Designing a minibinder against a bacterial (2Fe-2S) ferredoxin domain protein

A helical tyrosine, offering both a ring to pack against and a hydroxyl for hydrogen bonding, marks the binding site on this target, a bacterial (2Fe-2S) ferredoxin domain-containing protein. The binder is a minibinder of 74 residues. However plausible they look, the structures and binding effects described here are all computed, and none has been measured.

Target sequence: MSVQFCIGGCCTRAGAREAYEALLDSLKEAGALGKVSVVPVDCVDMCSDAPVLRQLPDRKWARRVSPAWAARLGRDLAKDRRAR

Starting binder: SNHAEQLVEKLKENIGLPEEDAKELKKMFEGRKPSDKELKKFGKKIKKKVKGKWSPDELAFIIKTFYKQIVEAN

A model of the two together, with the target as the first chain:
Amino acid sequence: MSVQFCIGGCCTRAGAREAYEALLDSLKEAGALGKVSVVPVDCVDMCSDAPVLRQLPDRKWARRVSPAWAARLGRDLAKDRRAR
Amino acid sequence: SNHAEQLVEKLKENIGLPEEDAKELKKMFEGRKPSDKELKKFGKKIKKKVKGKWSPDELAFIIKTFYKQIVEAN
């Protein structure tokens, strides 16, 4: 299971680093940090929607990702157990 | 340590860190955890050598958070 998380300049200005770390922290708390790959990606030209992430193999971007939303995603991914 | 080796392997895979710079970074982490300032200096050194348009500050963040993922996965 891979999550591509944009941390390029405009995403960083929109708070991407805080949300990125919230995702990692929730995965750690749920015991899934070794099972879910969180990969930083450079600018994807979606600055008005920043921060953005997507869960591969799904190519659709989640938009305006908050730290709280990212933490919830981490817990949901840990429950799924079908993460690749 | 094993964590330092895992770190450089992830960086080679995800940003194309050259082998010579990977060896240097491994040595840094085997000695002690580098400071944010040391990571930014390393980021500045590798900025033109890696894939992507990363600033030194972004590279320092990438290195630090991959290391966190590796250490905390246990």
């Amino acid at each position: 299971m891979s999550v591509q998380f944009c941390i390029g300049g405009c995403c960083t200005r929109a708070g991407a680093r805080e949300a990125y770390e919230a995702l990692l922290d929730s995965l750690k708390e749920a015991g899934a940090l070794g099972k879910v790959s969180v990969v930083p990606v450079d600018c994807v030209d979606m600055c008005s929607d920043a921060p953005v992430l997507r869960q591969l193999p799904d190519r659709k971007w989640a938009r305006r990702v908050s730290p709280a939303w990212a933490a919830r995603l981490g817990r949901d991914l840990a429950k799924d157990r079908r993460a690749r | 340590s094993n964590h330092a080796e895992q770190l450089v392997e992830k960086l080679k895979e995800n940003i194309g860190l050259p082998e010579e710079d990977a060896k240097e970074l491994k040595k840094m982490f085997e000695g002690r955890k580098p400071s944010d300032k040391e990571l930014k200096k390393f980021g500045k050194k590798i900025k033109k050598k890696v894939k992507g348009k990363w600033s030194p500050d972004e590279l320092a963040f990438i290195i630090k958070t991959f290391y966190k993922q590796i250490v905390e996965a246990n």

The tyrosine is Y20, on a helical face of the target with R17, E21, L24, D25 and K28. The site also takes in a strand spanning V36 to V41 and loop residues including I7, L33 and D42. The binder meets it mainly with its fourth helix, which carries the interface positions from 57 to 73, and with K53 and W54 in the preceding loop. Each step edits the template, meaning the best design so far, and is compared with it.

The first step, E58→P, ranks worse than the starting design. Binder E58 sits early in the fourth helix and hydrogen bonds to the backbone of target G9, whereas the proline variant cannot be placed reliably on the target. Proline has no polar side chain and constrains the backbone, and either property could be the cause.

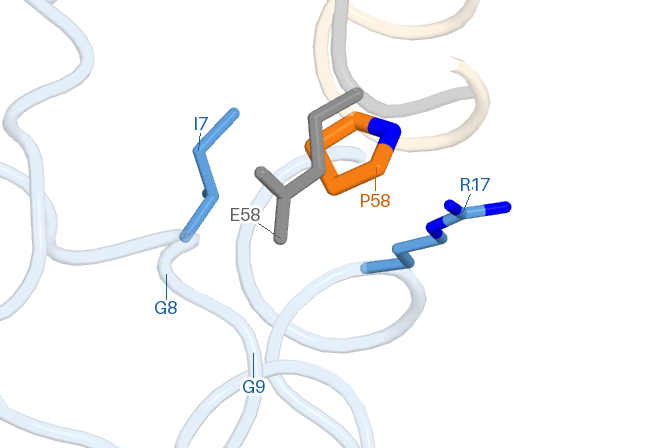
E58→P beside target I7, G8, G9 and R17, with the old side chain in gray, the new one in orange and target residues in blue. The close-ups each come from a single predicted structure, whose polar contacts are dashed; the text counts only contacts that most of the models share.

Q69→L + E72→D comes out far behind in the prediction. In the template, binder Q69 lies against target L24 and hydrogen bonds to the V38 backbone, while binder E72 forms a salt bridge with target K28 close to the like-charged D25. Leucine cannot make that hydrogen bond and aspartate has less reach, but with no dependable model of the complex the blame cannot be divided.

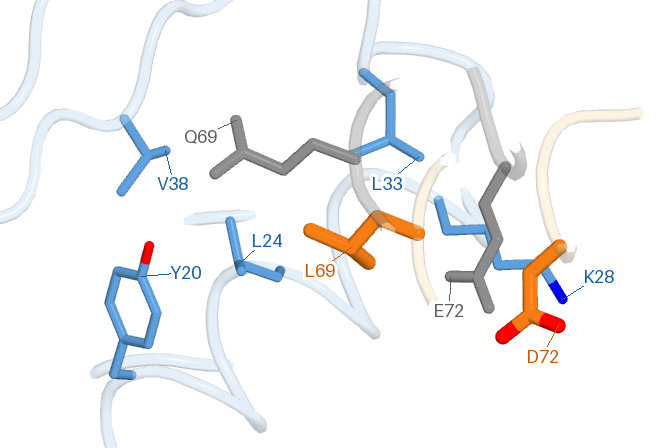
Q69→L + E72→D with target Y20, L24, K28, L33 and V38.

With E58→F, predicted affinity falls steeply. Phenylalanine cannot replace the glutamate's bond to target G9, and the binder's placement becomes uncertain. A large, rigid ring may simply not fit beside this target loop.

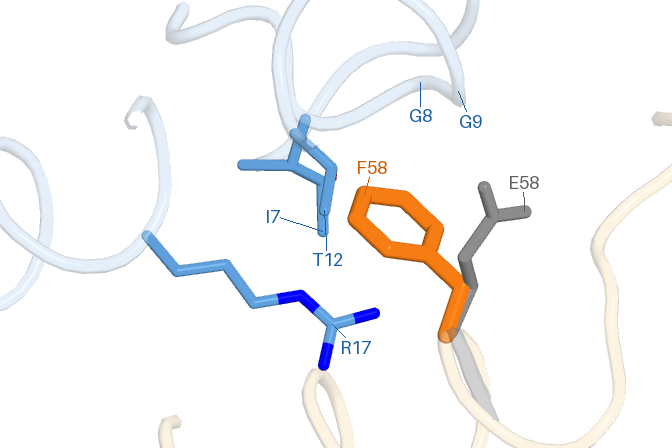
E58→F laid onto the template's pose, near target I7, G8, G9, T12 and R17.

W54→L is predicted to bind worse. The binder's loop tryptophan rests against target I7, V41 and D42, and no convincing complex emerges with leucine. Since leucine is also hydrophobic, the broad, flat shape of the indole is probably what matters.

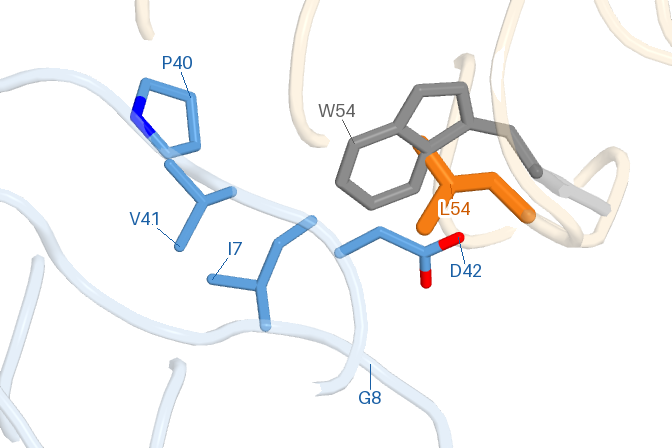
W54→L among target I7, G8, P40, V41 and D42.

The next step, F61→Y + A73→D, ranks far worse. Binder F61 nestles among target I7, R17, Y20 and E21, and binder A73 touches target L33. The variant has no trustworthy pose. Both edits put polar groups where nonpolar ones were packed, so the cost of stripping water from either the hydroxyl or the carboxylate could explain the result.

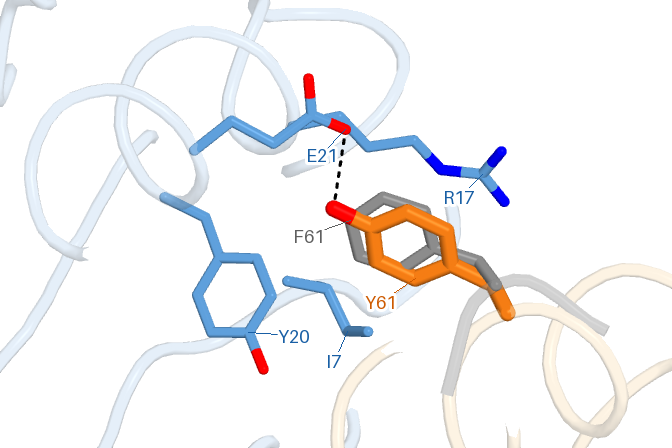
F61→Y with target I7, R17, Y20 and E21.

I62→V leaves predicted affinity about level, and the template keeps its isoleucine. Binder I62 spans target I7 and P40, while valine, a carbon shorter, reaches only P40. Elsewhere, binder E58 and Q69 gain packing against target G8 and V38 respectively, and binder F61 loses touch with target E21. These small shifts may cancel.

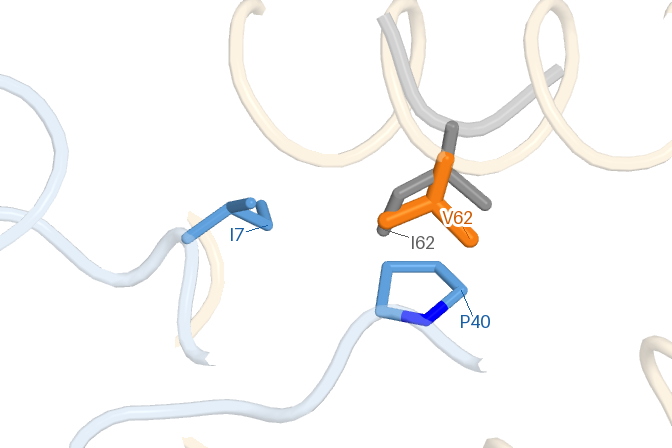
I62→V beside target I7 and P40.

K68→I + Q69→E ranks about the same as the template and is not kept. Binder position 68 gives up a salt bridge with target D25 and now only grazes target L33. Position 69 trades its contacts with target L24 and the V38 backbone for packing on L33. Neither of the original polar links seems indispensable, at least in this combination.

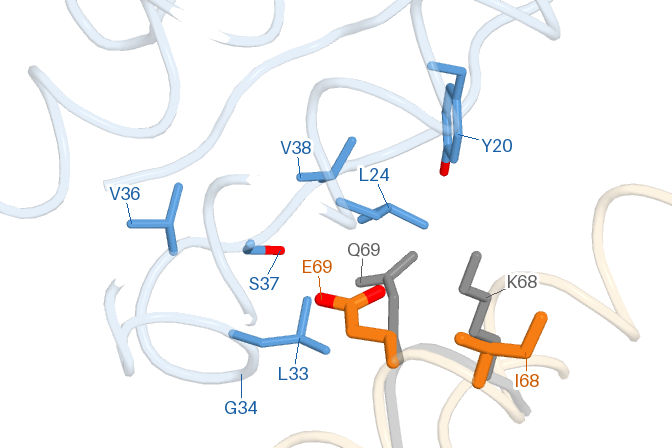
K68→I + Q69→E with target Y20, L24, L33, G34, V36, S37 and V38.

E58→N + E72→D comes out ahead in the prediction and becomes the template. In place of the bond to target G9, binder N58 hydrogen bonds to target T12, R17 and the I7 backbone, as suits a short amide that can both donate and accept. Binder D72 keeps the salt bridge with target K28, adds packing on L33 and no longer crowds the negative charge of D25. Either edit could supply the gain.

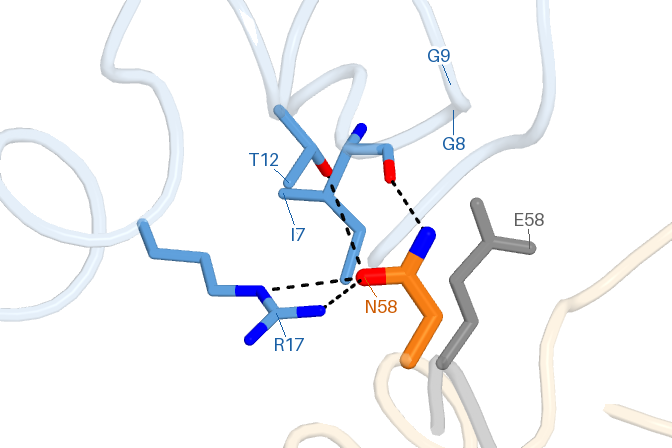
E58→N near target I7, G8, G9, T12 and R17.

On this template, W54→R + Q69→L is expected to hurt badly. Binder W54 covers target I7, P40, V41 and D42, and binder Q69 leans on target L24 and L33; the variant finds no reliable position. Arginine might pair with D42 but is a poor match for the nonpolar residues beside it. Leucine at 69 has now been part of two large losses, though never alone.

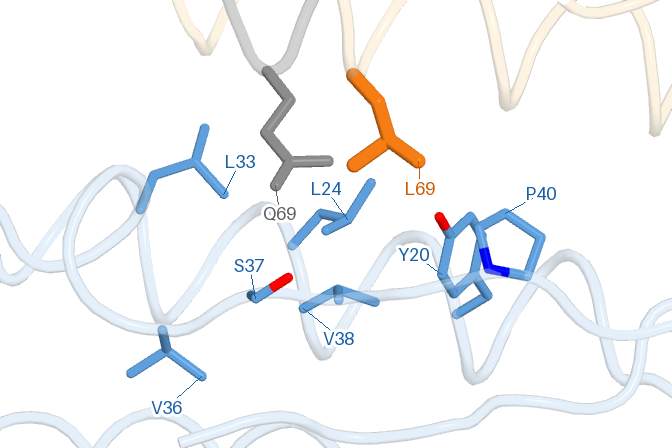
Q69→L with target Y20, L24, L33, V36, S37, V38 and P40.

Predicted affinity falls with F61→L. The leucine still meets target R17, Y20 and E21 but misses I7, which binder N58 now packs against. Binder T65 and D72 gain hydrogen bonds to target Y20 and the L33 backbone respectively, yet the salt bridges to target D25 and K28 disappear. The phenyl ring seems to bridge the target's loop and helix, and without it the binder may sit differently.

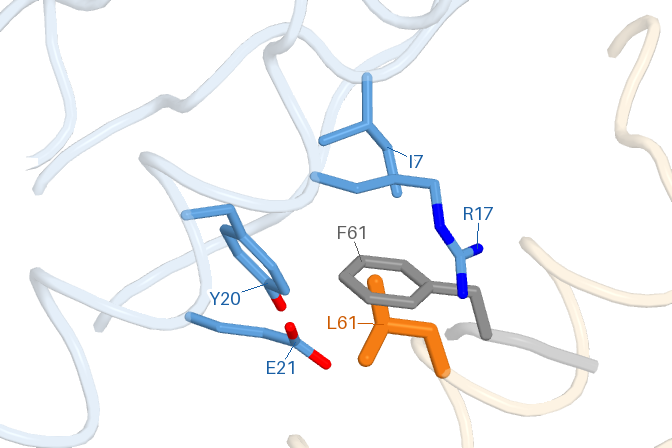
F61→L among target I7, R17, Y20 and E21.

D57→S + I62→R ranks far worse. Binder D57 only brushes target R17 in this template, whereas binder I62 lies on target I7 and P40. A long, charged arginine on that nonpolar patch is the likelier culprit, although the edits are not separated and the variant's contacts are too uncertain to read.

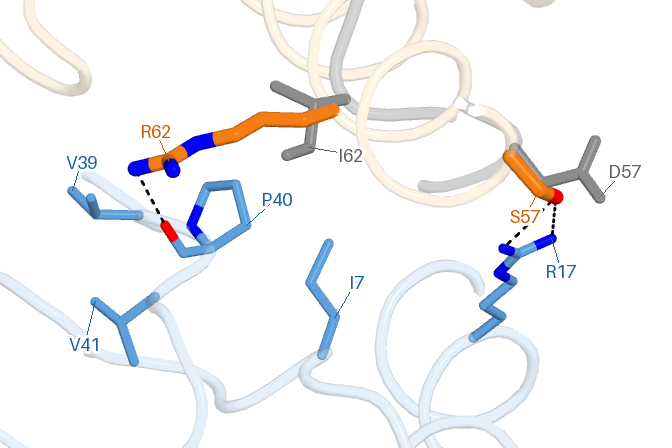
D57→S + I62→R with target I7, R17, V39, P40 and V41.

The pair N58→D + F61→N is predicted to bind far worse. Aspartate lacks the donor group that binder N58 offers around target I7 and T12, and asparagine is small and polar for the space binder F61 fills between target I7 and Y20. No credible complex is modelled. Given the result with leucine, losing the ring probably contributes.

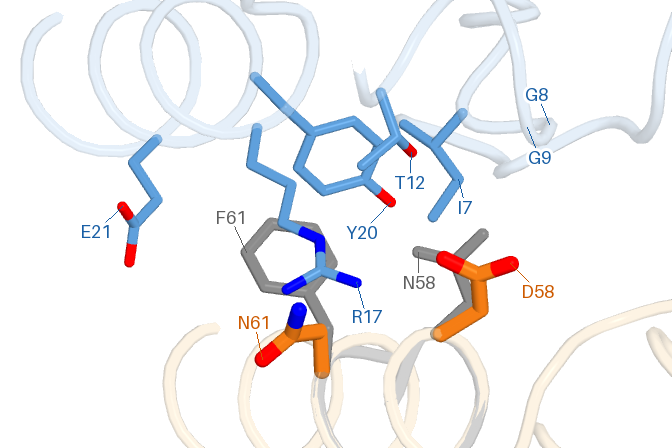
N58→D + F61→N laid onto the template's pose, with target I7, G8, G9, T12, R17, Y20 and E21.

For F61→S + T65→W, the prediction puts the variant far behind. Serine removes most of the side chain that binder F61 sets against the target helix, while tryptophan adds bulk where binder T65 already touches target Y20 and L24. A cavity, a clash or both may result, but there is no settled pose in which to check.

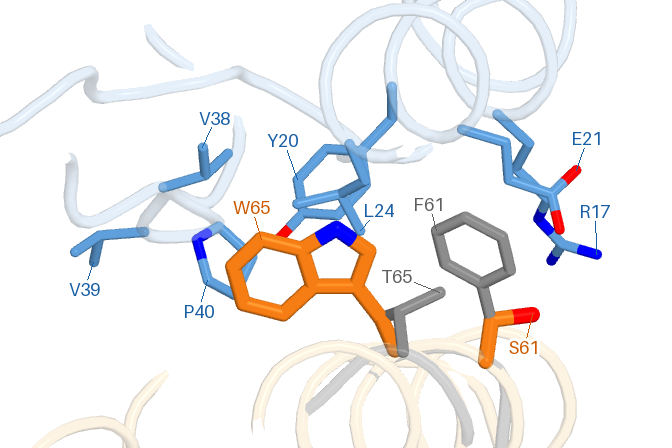
F61→S + T65→W laid onto the template's pose, with target R17, Y20, E21, L24, V38, V39 and P40.

N58→A + F66→Q ranks better, and both edits join D72 in the template. Binder A58 gives up the asparagine's hydrogen bonds and just skims target R17. Binder F66 only rested on target P40, but Q66 hydrogen bonds to target Y20 and the V38 backbone, linking helix and strand. Satisfying those polar groups plausibly drives the gain, though the alanine, which favors helix formation, may share the credit.

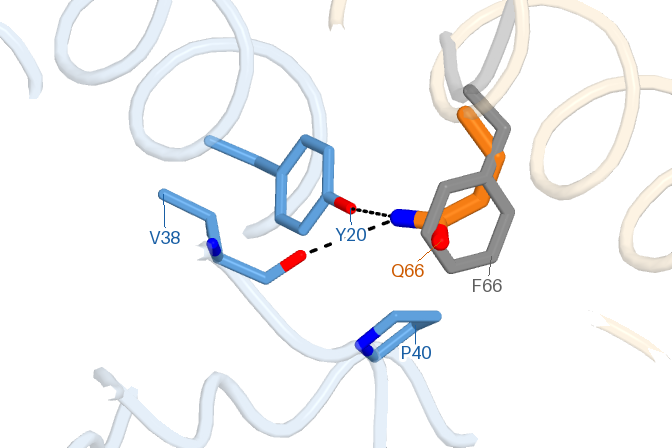
F66→Q beside target Y20, V38 and P40.

Predicted affinity falls sharply with F61→L + A73→G. In the template, binder F61 still sits among target I7, R17, Y20 and E21, and binder A73 against target L33. The variant cannot be docked with confidence. Leucine alone ranked worse on an earlier template, and glycine may compound the loss by removing a methyl group and loosening the end of the helix.

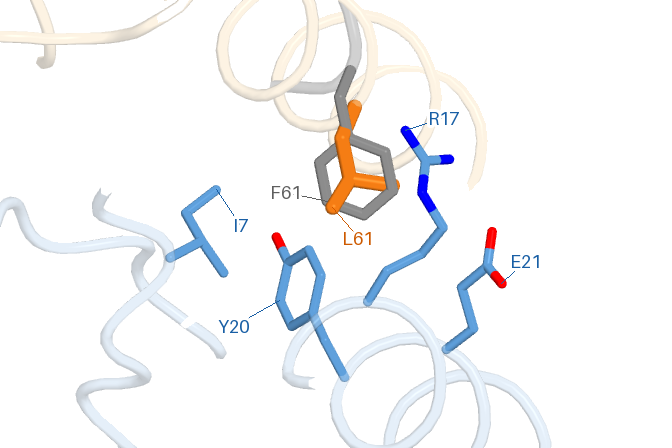
F61→L with target I7, R17, Y20 and E21.

N14→H + K68→M makes little difference to the ranking, so the template stands. On the binder's first helix, H14 packs against target V39, which the asparagine scarcely reached. Binder M68 removes a positive charge near target K28 and settles on target L24, as does binder T65. These contacts look favorable and do not explain the flat result.

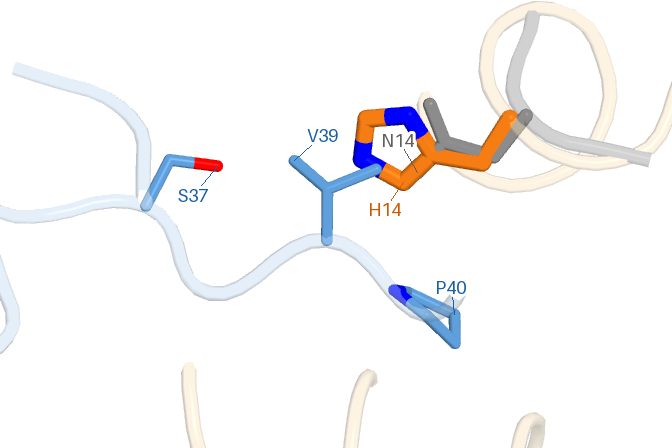
N14→H near target S37, V39 and P40.

K68→Y + Q69→M is expected to hurt. Binder Y68 gains packing on target L24 and K28 and a hydrogen bond to D25. Binder M69 keeps target L24 but loses the glutamine's packing and backbone bond at V38, and the unedited binder Q66 loses its bonds to target Y20 and V38. The added contact on the helix apparently fails to repay the disrupted polar network.

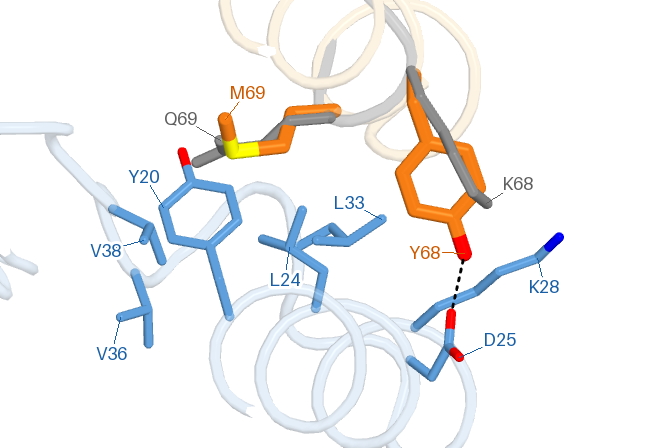
K68→Y + Q69→M with target Y20, L24, D25, K28, L33, V36 and V38.

With D72→W, predicted affinity rises, and the edit is carried forward. The binder gives up its salt bridge with target K28, but the indole lies across target L24 as well as K28 and L33. Binder K68 also leaves the vicinity of K28 and pairs with target E21. The leucines and the lysine's hydrocarbon stem seem to form a patch that rewards nonpolar cover more than charge pairing.

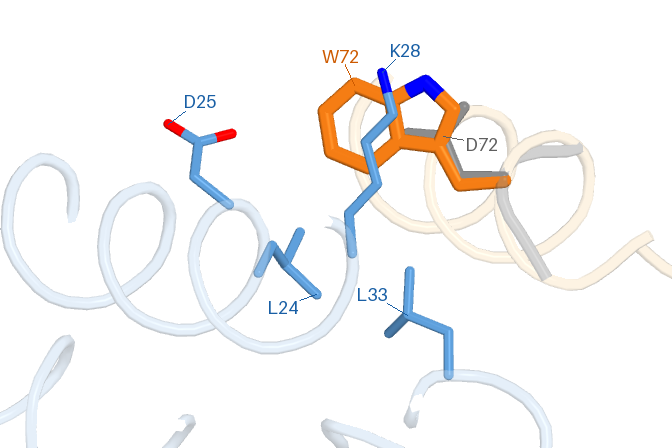
D72→W beside target L24, D25, K28 and L33.

W54→F ranks worse. Phenylalanine touches target I7, V41 and D42 just as the binder's tryptophan does, so the contact partners alone do not account for the loss. The smaller ring may cover them less fully, which would also fit the result with leucine.

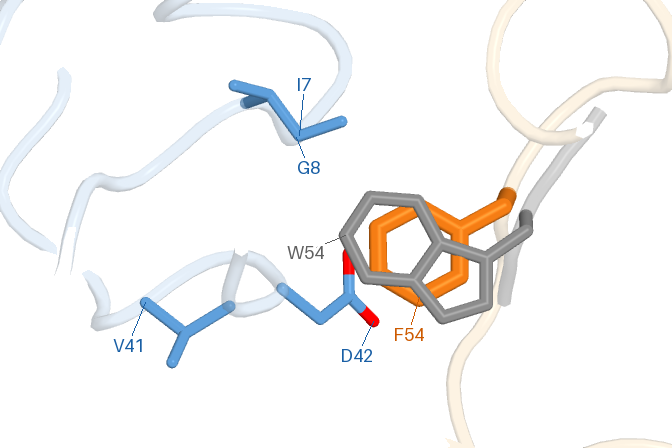
W54→F with target I7, G8, V41 and D42.

The best design overall is the template produced by D72→W, which differs from the start by E58→A + F66→Q + E72→W. It ranks far better than the starting binder, and its interface is predicted with confidence.

Final binder: SNHAEQLVEKLKENIGLPEEDAKELKKMFEGRKPSDKELKKFGKKIKKKVKGKWSPDALAFIIKTQYKQIVWAN

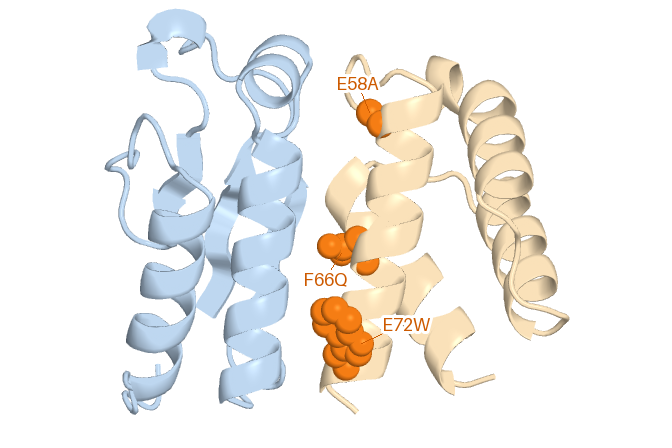
The whole final complex, with the target in pale blue, the binder in pale orange and the side chains that differ from the start as orange spheres.

Against this target, the predictions favor large aromatic side chains at both ends of the interface and another between them. Binder W54 covers target I7, V41 and D42, where both leucine and phenylalanine rank lower. Binder F61 bridges target I7 and the helix around Y20, and every variant that replaces it falls behind. Binder W72 covers target L24, K28 and L33, and is the one gain traced to a single edit. Isoleucine or valine suits binder position 62, against target P40. The small T65 and A73 are reasonable to keep, though they were only changed together with F61.

The favored polar contacts come from binder glutamines 66 and 69, which both reach the target's V38 backbone, with Q66 also bonding to Y20. The evidence for them comes from paired edits, in one of which glutamate is tolerated at 69. Binder position 58 appears to suit a small, neutral residue such as alanine or asparagine. Position 68 looks more permissive, and its salt bridge seems optional.

The predictions argue against proline or phenylalanine at 58 and against smaller side chains at 54 or 61. Less firmly, because the edits came in pairs, they also disfavor charge at 62 or 73, glycine at 73, bulk at 65, tyrosine at 61 and a purely nonpolar residue at 69.